Side-chain swaps in a minibinder against homing endonuclease I-ApeII

Target, I-ApeII from Aeropyrum pernix: MDQCLLEGYVAGIIDAEASLSVSIKIQEDLRCRVRVDPVFSITQDSKDVLNVVKNYFGCGRLMPKPGQEHLTLYVVDRLEALADCLIPKLDRLPLIVKKRGFEMFREIVLTLTRMKYRRVECCVIRDLVLKSYSLSSLNKKSKRKRSLEEILKIIPCDKAVEPPGER

Starting binder, 69 residues: DARAALIVAYFDAGNYDRANELFYELLDDEEADPAAVRFLFDYFRREGGPRARRYYQRLRYVFGYYPDQ

Structure prediction before any mutation:
């Protein structure tokens, strides 16, 4: 398949079918008390389409969709795979429907990547949560378990950061 | 970089007072080298026992709260 044709095909599948989602989880043993987990996924009943997409990116995995085993899920959820494999190739694709969502998703992933192994700043985490809720608002079918207000009051952005207690 | 190696050397030797001193110095260092922090994450994740686990949890609290599943 010609490279331009392949890129157009993959872009079309992503625009129509991909989920660019960011999960927000409460995790008390983190200084900022929440965890920001970006996930790229595509669900199809045929592995053939997903194999084309997986081969194009060169990362991610196929698995049966939980709770709907007749469907297959292509997923990229490791931060390094998102930042180093998925995003550089997505940057080259002519996305239309998902273009704004991808731009928000990319910024979230790259910000998390820059934070890895560095002192965490909770105001940055709050801003990522705000962007994550904005991203999900682009999809009318998106559902969040907790309101933005509930999550924001957990994050200690406006407070002096204290060490984890005893030394 | 050398500080991370010393932390591990003291920890392995059972000199926990000196290991703690350097470890908390690194935790408070706003300019700690990410490579040194990654080295300590990798070491204490693999090392067994309750003291290694406490070091790992404190690293996660300050630095790498997204490193693994």
């Amino acid at each position: 398949m010609d490279q331009c044709l392949l890129e157009g095909y993959v872009a079309g599948i992503i625009d129509a079918e991909a989920s660019l989602s960011v999960s927000i989880k409460i995790q008390e043993d983190l200084r900022c008390r929440v965890r920001v987990d970006p996930v790229f996924s595509i669900t199809q009943d045929s592995k053939d389409v997903l194999n084309v997409v997986k081969n194009y990116f060169g990362c991610g995995r196929l698995m049966p969709k939980p709770g709907q085993e007749h469907l297959t899920l292509y997923v990229v959820d490791r931060l390094e795979a998102l930042a180093d494999c998925l995003i550089p190739k997505l940057d080259r694709l002519p996305l239309i429907v998902k273009k704004r969502g991808f731009e928000m998703f990319r910024e979230i992933v790259l910000t998390l990547t820059r934070m890895k192994y560095r002192r965490v700043e909770c105001c940055v985490i709050r801003d990522l949560v705000l962007k994550s809720y904005s991203l999900s608002s682009l999809n009318k079918k998106s559902k969040r378990k907790r309101s933005l207000e509930e999550i924001l009051k957990i994050i200690p952005c406006d407070k002096a950061v204290e060490p984890p207690g005893e030394r | 970089d050398a500080r991370a190696a010393l932390i591990v050397a003291y920890f392995d030797a059972g000199n926990y007072d000196r290991a703690n001193e350097l470890f908390y110095e690194l935790l408070d260092d706003e300019e700690a080298d990410p490579a040194a922090v990654r080295f300590l994450f990798d070491y204490f994740r693999r090392e067994g026992g309750p003291r290694a686990r406490r070091y790992y949890q404190r690293l996660r609290y300050v630095f790498g709260y997204y490193p693994d599943q």

The site is mostly loops: the target's Asp29 to Arg31, Lys116 to Glu121, and the tail ending at Arg167, with a strand contributing Arg35. The binder's second helix meets the target's Arg119 and Arg167, its third covers Tyr117, and its fourth lies against Leu30, Arg31 and the tail. The binder's closing loop reaches both Tyr117 and the strand. All structures and binding changes here come from a computational model that judges predicted interfaces, and none is measured. Each round alters the template, the best design so far.

Round 1 makes V37F in the third helix. The variant shows poorer predicted binding and is dropped. The binder's Val37 rests against the target's Tyr117, whereas with Phe37 the model cannot place the binder reliably. The ring may be too bulky here, though there are no trustworthy contacts to confirm that.

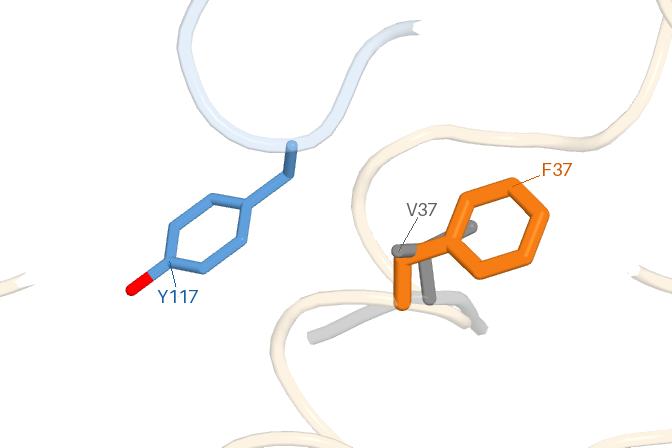
V37F beside the target's Tyr117, with the old side chain gray, the new one orange and the target residue blue. Each close-up shows one of several predicted models, with close polar atoms joined by dashes; the text counts only contacts that most of the models share.

Round 2 makes R38N, next along the helix. My guess from the prediction is that it probably weakens binding, so the template stays. Like Arg38, Asn38 touches the target's Tyr117, and it adds a hydrogen bond to it. That bond may not repay the loss of a long, positive side chain.

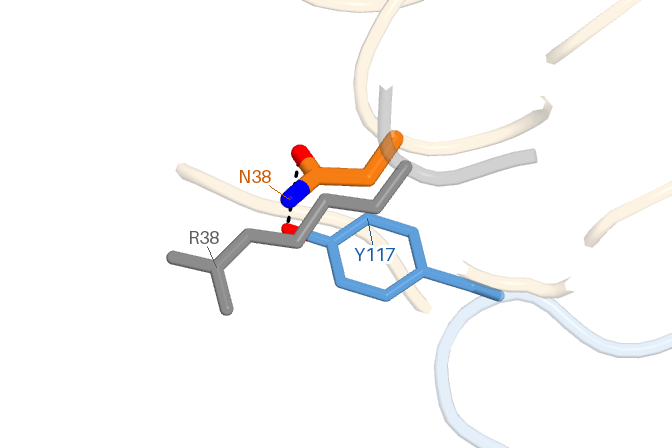
R38N beside the target's Tyr117.

Round 3 combines V37I with R58M and R60K in the fourth helix. The modelled complex is about as tight as the template's, and the swaps are not kept. Ile37 still meets the target's Tyr117. Met58 lies on the target's Pro163 and Pro164 but gives up the arginine's hydrogen bond to the Glu166 backbone. Lys60 avoids Arg60's like-charge approach to the target's Arg35 and only grazes Asp29 and Leu30. Gains and losses may cancel.

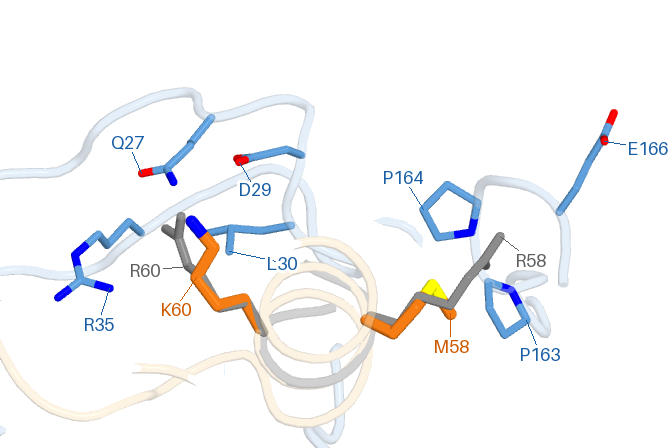
R58M and R60K among target residues including Asp29, Arg35, Pro163, Pro164 and Glu166.

Round 4 makes P34M in the third helix. The variant shows essentially unchanged predicted binding, so Pro34 stays. Contact moves from the target's Arg118 to Tyr117, apparently an even trade.

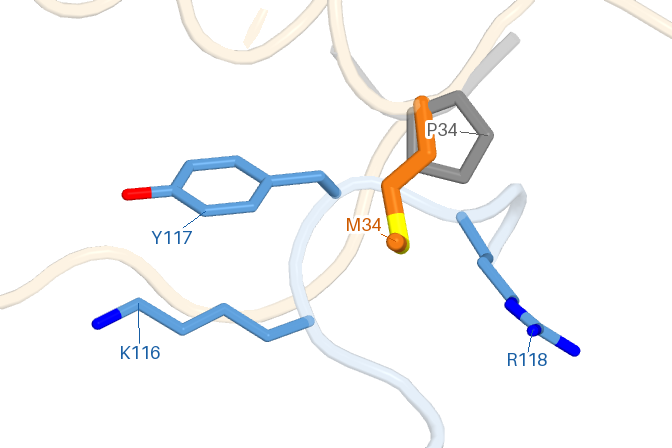
P34M with the target's Lys116, Tyr117 and Arg118.

Round 5 makes Y65M in the closing loop. I expect it to leave binding much as it is, and the template stands. Tyr65 touches the target's Met115 and Ile125, while Met65 keeps Ile125 and reaches Arg35 and Val120. Either side chain seems able to cover this largely nonpolar patch.

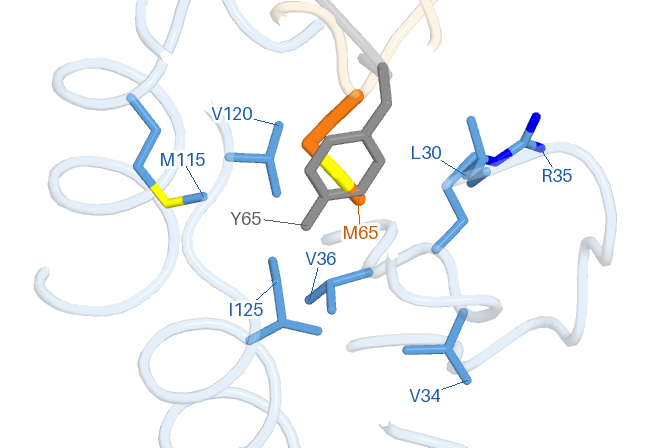
Y65M among target residues including Arg35, Met115, Val120 and Ile125.

Round 6 makes Y66E in the same loop. The complex is predicted to be about as tight as the template's, so Tyr66 remains. The tyrosine lies against the target's Arg35, Val36 and Leu112 and bonds to the Val36 backbone, while Glu66 only brushes Arg35 and Lys116. New contacts elsewhere, including a salt bridge from the binder's Arg38 to the target's Glu80, may compensate.

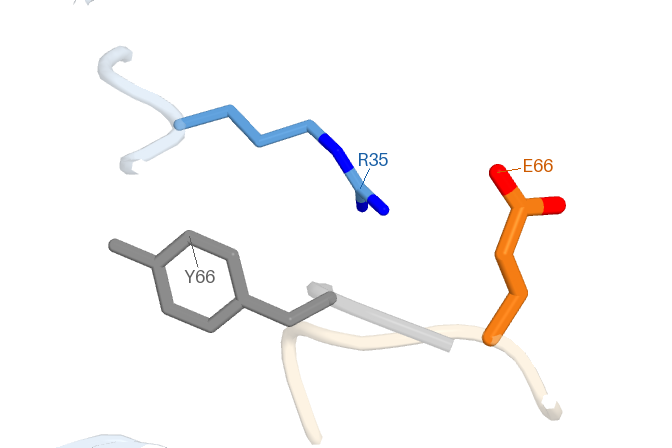
Y66E near the target's Arg35, with the old binder laid onto the new pose.

Round 7 combines Y24W in the second helix with F63Y and G64N in the loop. The variant shows better predicted binding and becomes the template. Trp24 keeps the contact with the target's Arg167, and Tyr63 keeps those with Tyr117, Arg118 and Arg119. Where Gly64 hardly reaches the target, Asn64 meets its Leu30 and Cys32 and hydrogen-bonds to the backbone of Arg31, Cys32 and Val34. An amide suits exposed backbone because it both donates and accepts hydrogen bonds, but this round cannot apportion the credit.

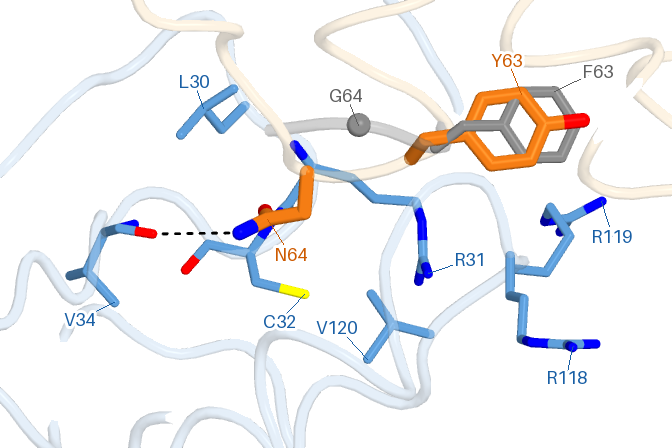
G64N and F63Y near the target's Arg31, Cys32, Val34, Arg118 and Arg119, with the old binder laid onto the new pose.

Round 8 makes N20W in the second helix. My reading of the prediction is that binding hardly changes, so Asn20 stays. Trp20 lies against the target's Arg167, which the asparagine only skims, but the binder's Asp28 loses its salt bridge to that arginine. One contact may simply replace the other.

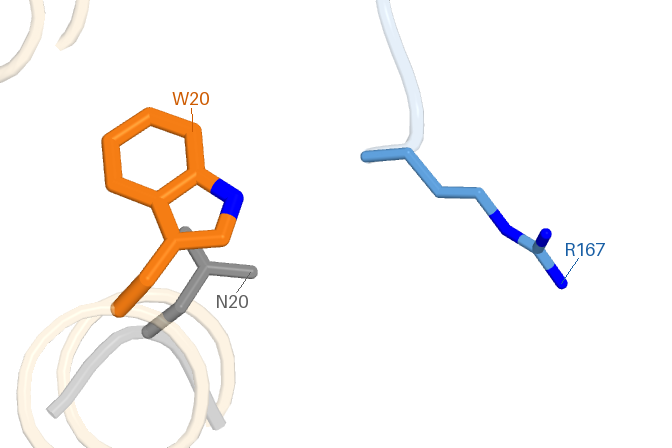
N20W beside the target's Arg167.

Round 9 combines the reversions W24Y and N64G with V62Y in the fourth helix. The modelled complex is probably less tight than the template's and is set aside. The binder shifts, and Tyr24 meets the target's Pro164 and Glu166 instead of Arg167. Tyr62 keeps the valine's contact with the target's Arg119 and adds a backbone bond to Val120. Gly64 bonds to the target's Tyr117 and Arg118 backbone, but the asparagine's bonds around Cys32 are gone. With so much moving, no single swap takes the blame.

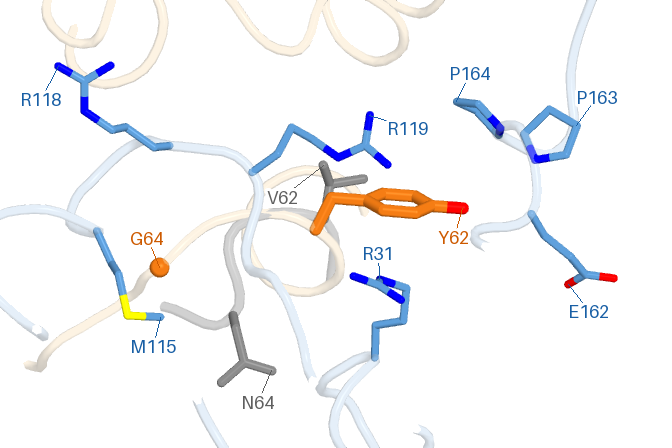
N64G and V62Y near the target's Arg31, Arg118, Arg119 and Pro164, with the old binder laid onto the new pose.

Round 10 makes Y63Q in the loop. The variant shows poorer predicted binding and is dropped. Gln63 still touches the target's Tyr117 and Arg118 and bonds to their backbone, but it loses Arg119, as does the binder's Leu27. A broad ring seems to serve this stretch better than extra hydrogen bonds do.

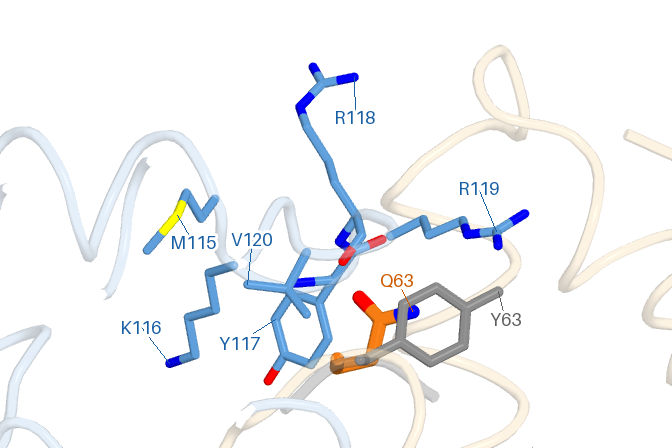
Y63Q along the target's Met115 to Val120.

Round 11 makes W24Y alone. I expect binding to stay about the same, and the template keeps Trp24. Tyr24 leaves the target's Arg167 and finds no lasting partner, and the binder's Asp28 loses its salt bridge too. The tryptophan therefore looks dispensable, which points to the loop swaps as the source of the gain in round 7.

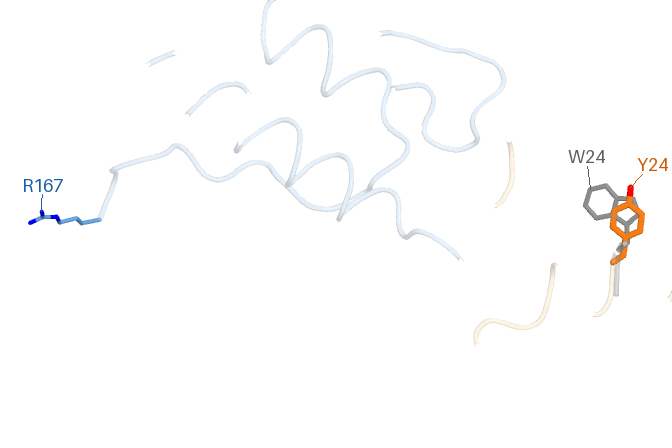
W24Y with the target's Arg167.

Round 12 makes R38K in the third helix. The complex is predicted to bind more tightly, and the variant becomes the template. Lys38 stays on the target's Tyr117 but lacks the salt bridge Arg38 makes to Glu80. Meanwhile the binder's Val62 regains a backbone bond to the target's Val120, and Asn64 trades the target's Cys32 backbone for that of Met115. Lysine retains the reach and charge that asparagine lacks, and its advantage over arginine may lie in this resettling of the loop.

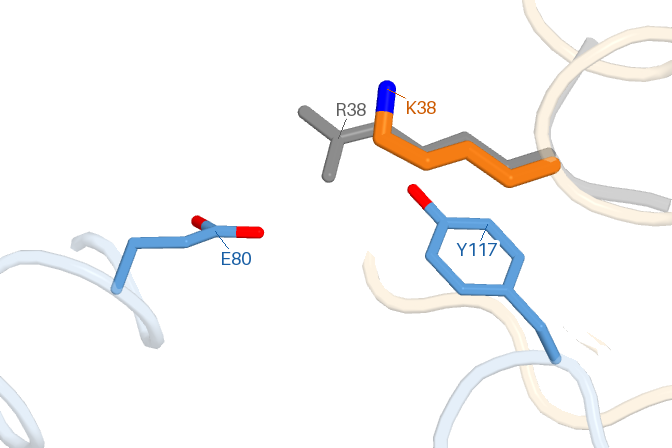
R38K with the target's Glu80 and Tyr117.

Round 13 combines N20R, E30P and Y61R. The variant shows poorer predicted binding and is not kept. The binder repositions, with Arg20 reaching the target's Arg167 and Pro30, in the loop after the second helix, nearly losing Arg119. In the fourth helix, Tyr61 spans the target's Leu30, Arg31 and Glu162 to Pro164, whereas Arg61 turns to a salt bridge with Asp29. Losing the ring's packing is a plausible cost, though the other swaps may contribute.

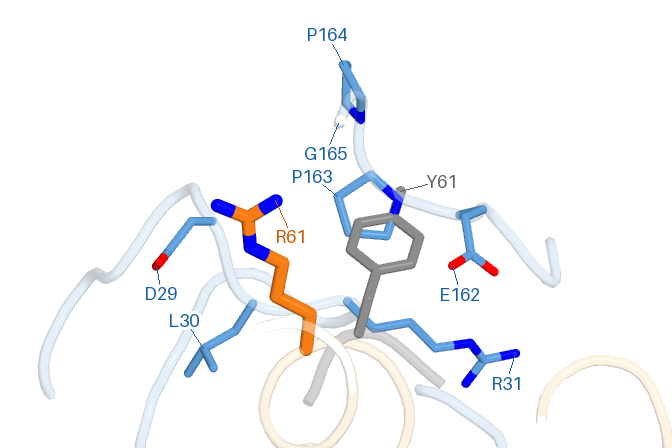
Y61R with the target's Asp29 to Arg31 and Glu162 to Gly165.

Round 14 makes F41L in the third helix. My guess, following the model, is that it strengthens binding, and it joins the template. Both side chains rest on the target's Tyr117, so the local contact does not explain the gain. The smaller leucine may let the binder settle differently: its Tyr66 moves from the target's Leu79, Leu112 and Lys116 to Leu30 and Arg35, and its Asp68 gains a salt bridge to Arg35.

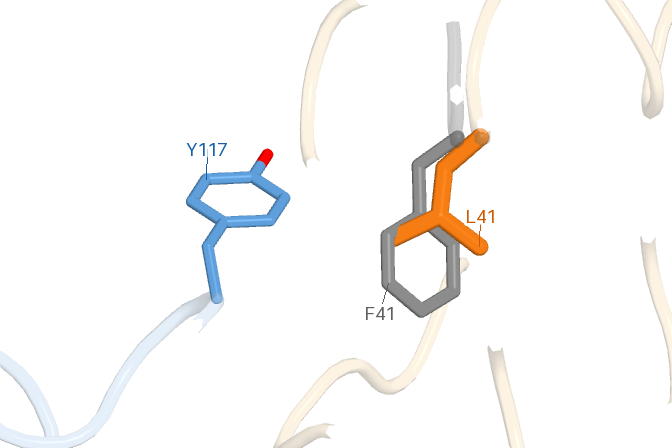
F41L beside the target's Tyr117.

Round 15 makes the reversion Y63F. The modelled complex binds less tightly than the template's, so Tyr63 stays. Either ring covers the target's Tyr117, Arg118 and Arg119, leaving the hydroxyl's value unexplained locally. The cost may be indirect, since the binder's Asp28 and Arg58 lose their bonds to the target's Arg167 and Glu166, respectively.

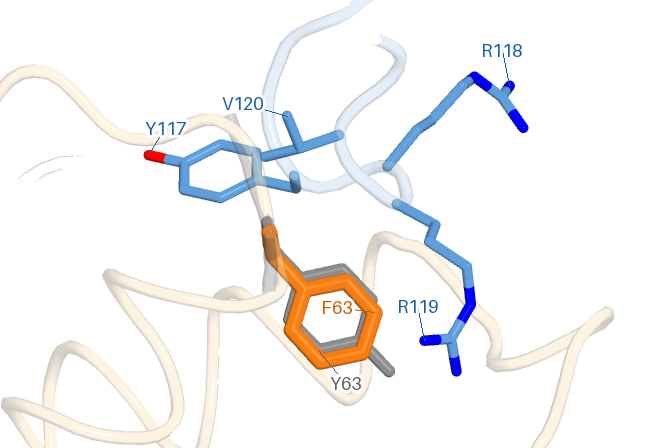
Y63F along the target's Tyr117 to Val120.

Round 16 makes Y61E in the fourth helix. The variant shows far poorer predicted binding and is dropped. Tyr61 sits between the target's Leu30 loop and the prolines of its tail, while Glu61 makes only glancing contacts. A short, charged side chain is probably a poor substitute for a ring against these nonpolar surfaces, which also fits the result with arginine.

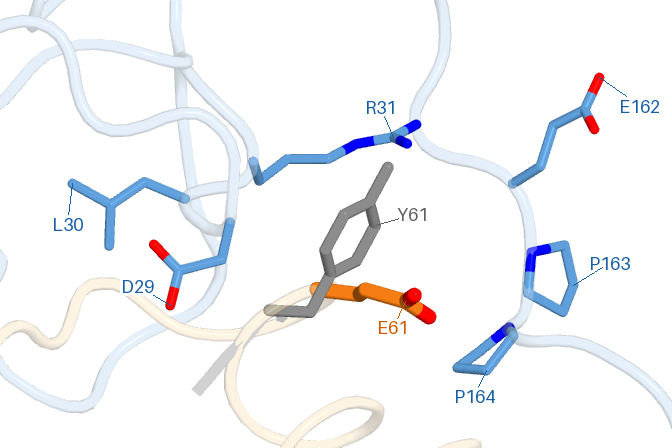
Y61E with the target's Asp29 to Arg31 and Glu162 to Pro164.

Round 17 makes D68E near the binder's C-terminus. I expect it to weaken binding greatly, so Asp68 stays. Glu68 abandons the salt bridge with the target's Arg35 for one with Lys116, touches Arg78 and Leu79, and approaches the negative Glu80. The binder's Val62 also loses its backbone bond to the target's Val120. The extra methylene may carry the charge into a repulsive spot and disturb the loop.

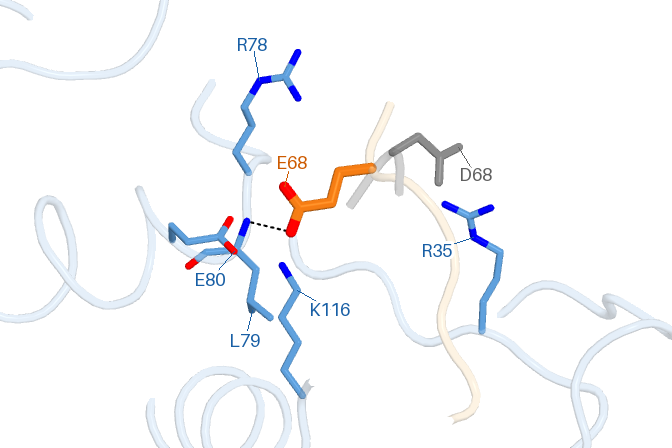
D68E with the target's Arg35, Arg78, Leu79, Glu80 and Lys116.

The best design is the template from round 14, carrying Y24W, R38K, F41L, F63Y and G64N. It is predicted to bind far better than the start, and its interface is modelled with confidence.

Final binder: DARAALIVAYFDAGNYDRANELFWELLDDEEADPAAVKFLLDYFRREGGPRARRYYQRLRYVYNYYPDQ

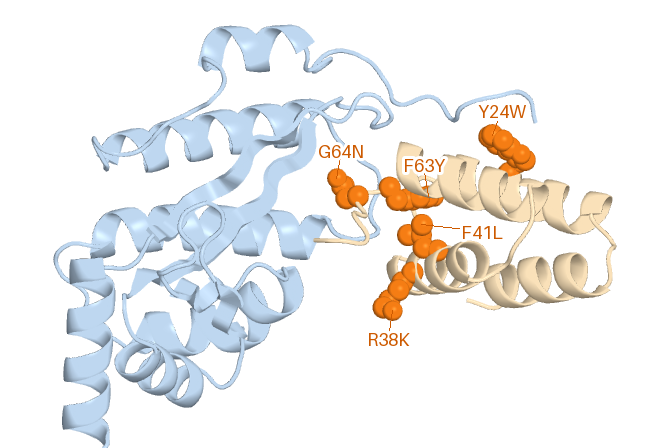
The final complex, with the target pale blue, the binder pale orange and the side chains that differ from the start as orange spheres.

The predictions favor a binder that puts rings against the target's loops: Tyr61 between the target's Leu30 and tail prolines, and Tyr63 along its Tyr117 to Arg119. Around the target's Tyr117, they favor modest aliphatic side chains at binder positions 37 and 41, with lysine at 38. They also favor the short Asp68, paired with the target's Arg35. The binder's Asn64, which ends up bonded to the target's Met115 and Tyr117 to Arg119 backbone, looks useful but is never tested alone.

Binder positions 20, 24, 34, 65 and 66 tolerate the single swaps tried. The predictions argue against phenylalanine at 37, a charged replacement for Tyr61, glutamine or phenylalanine at 63, glutamate at 68 and, less certainly, asparagine at 38.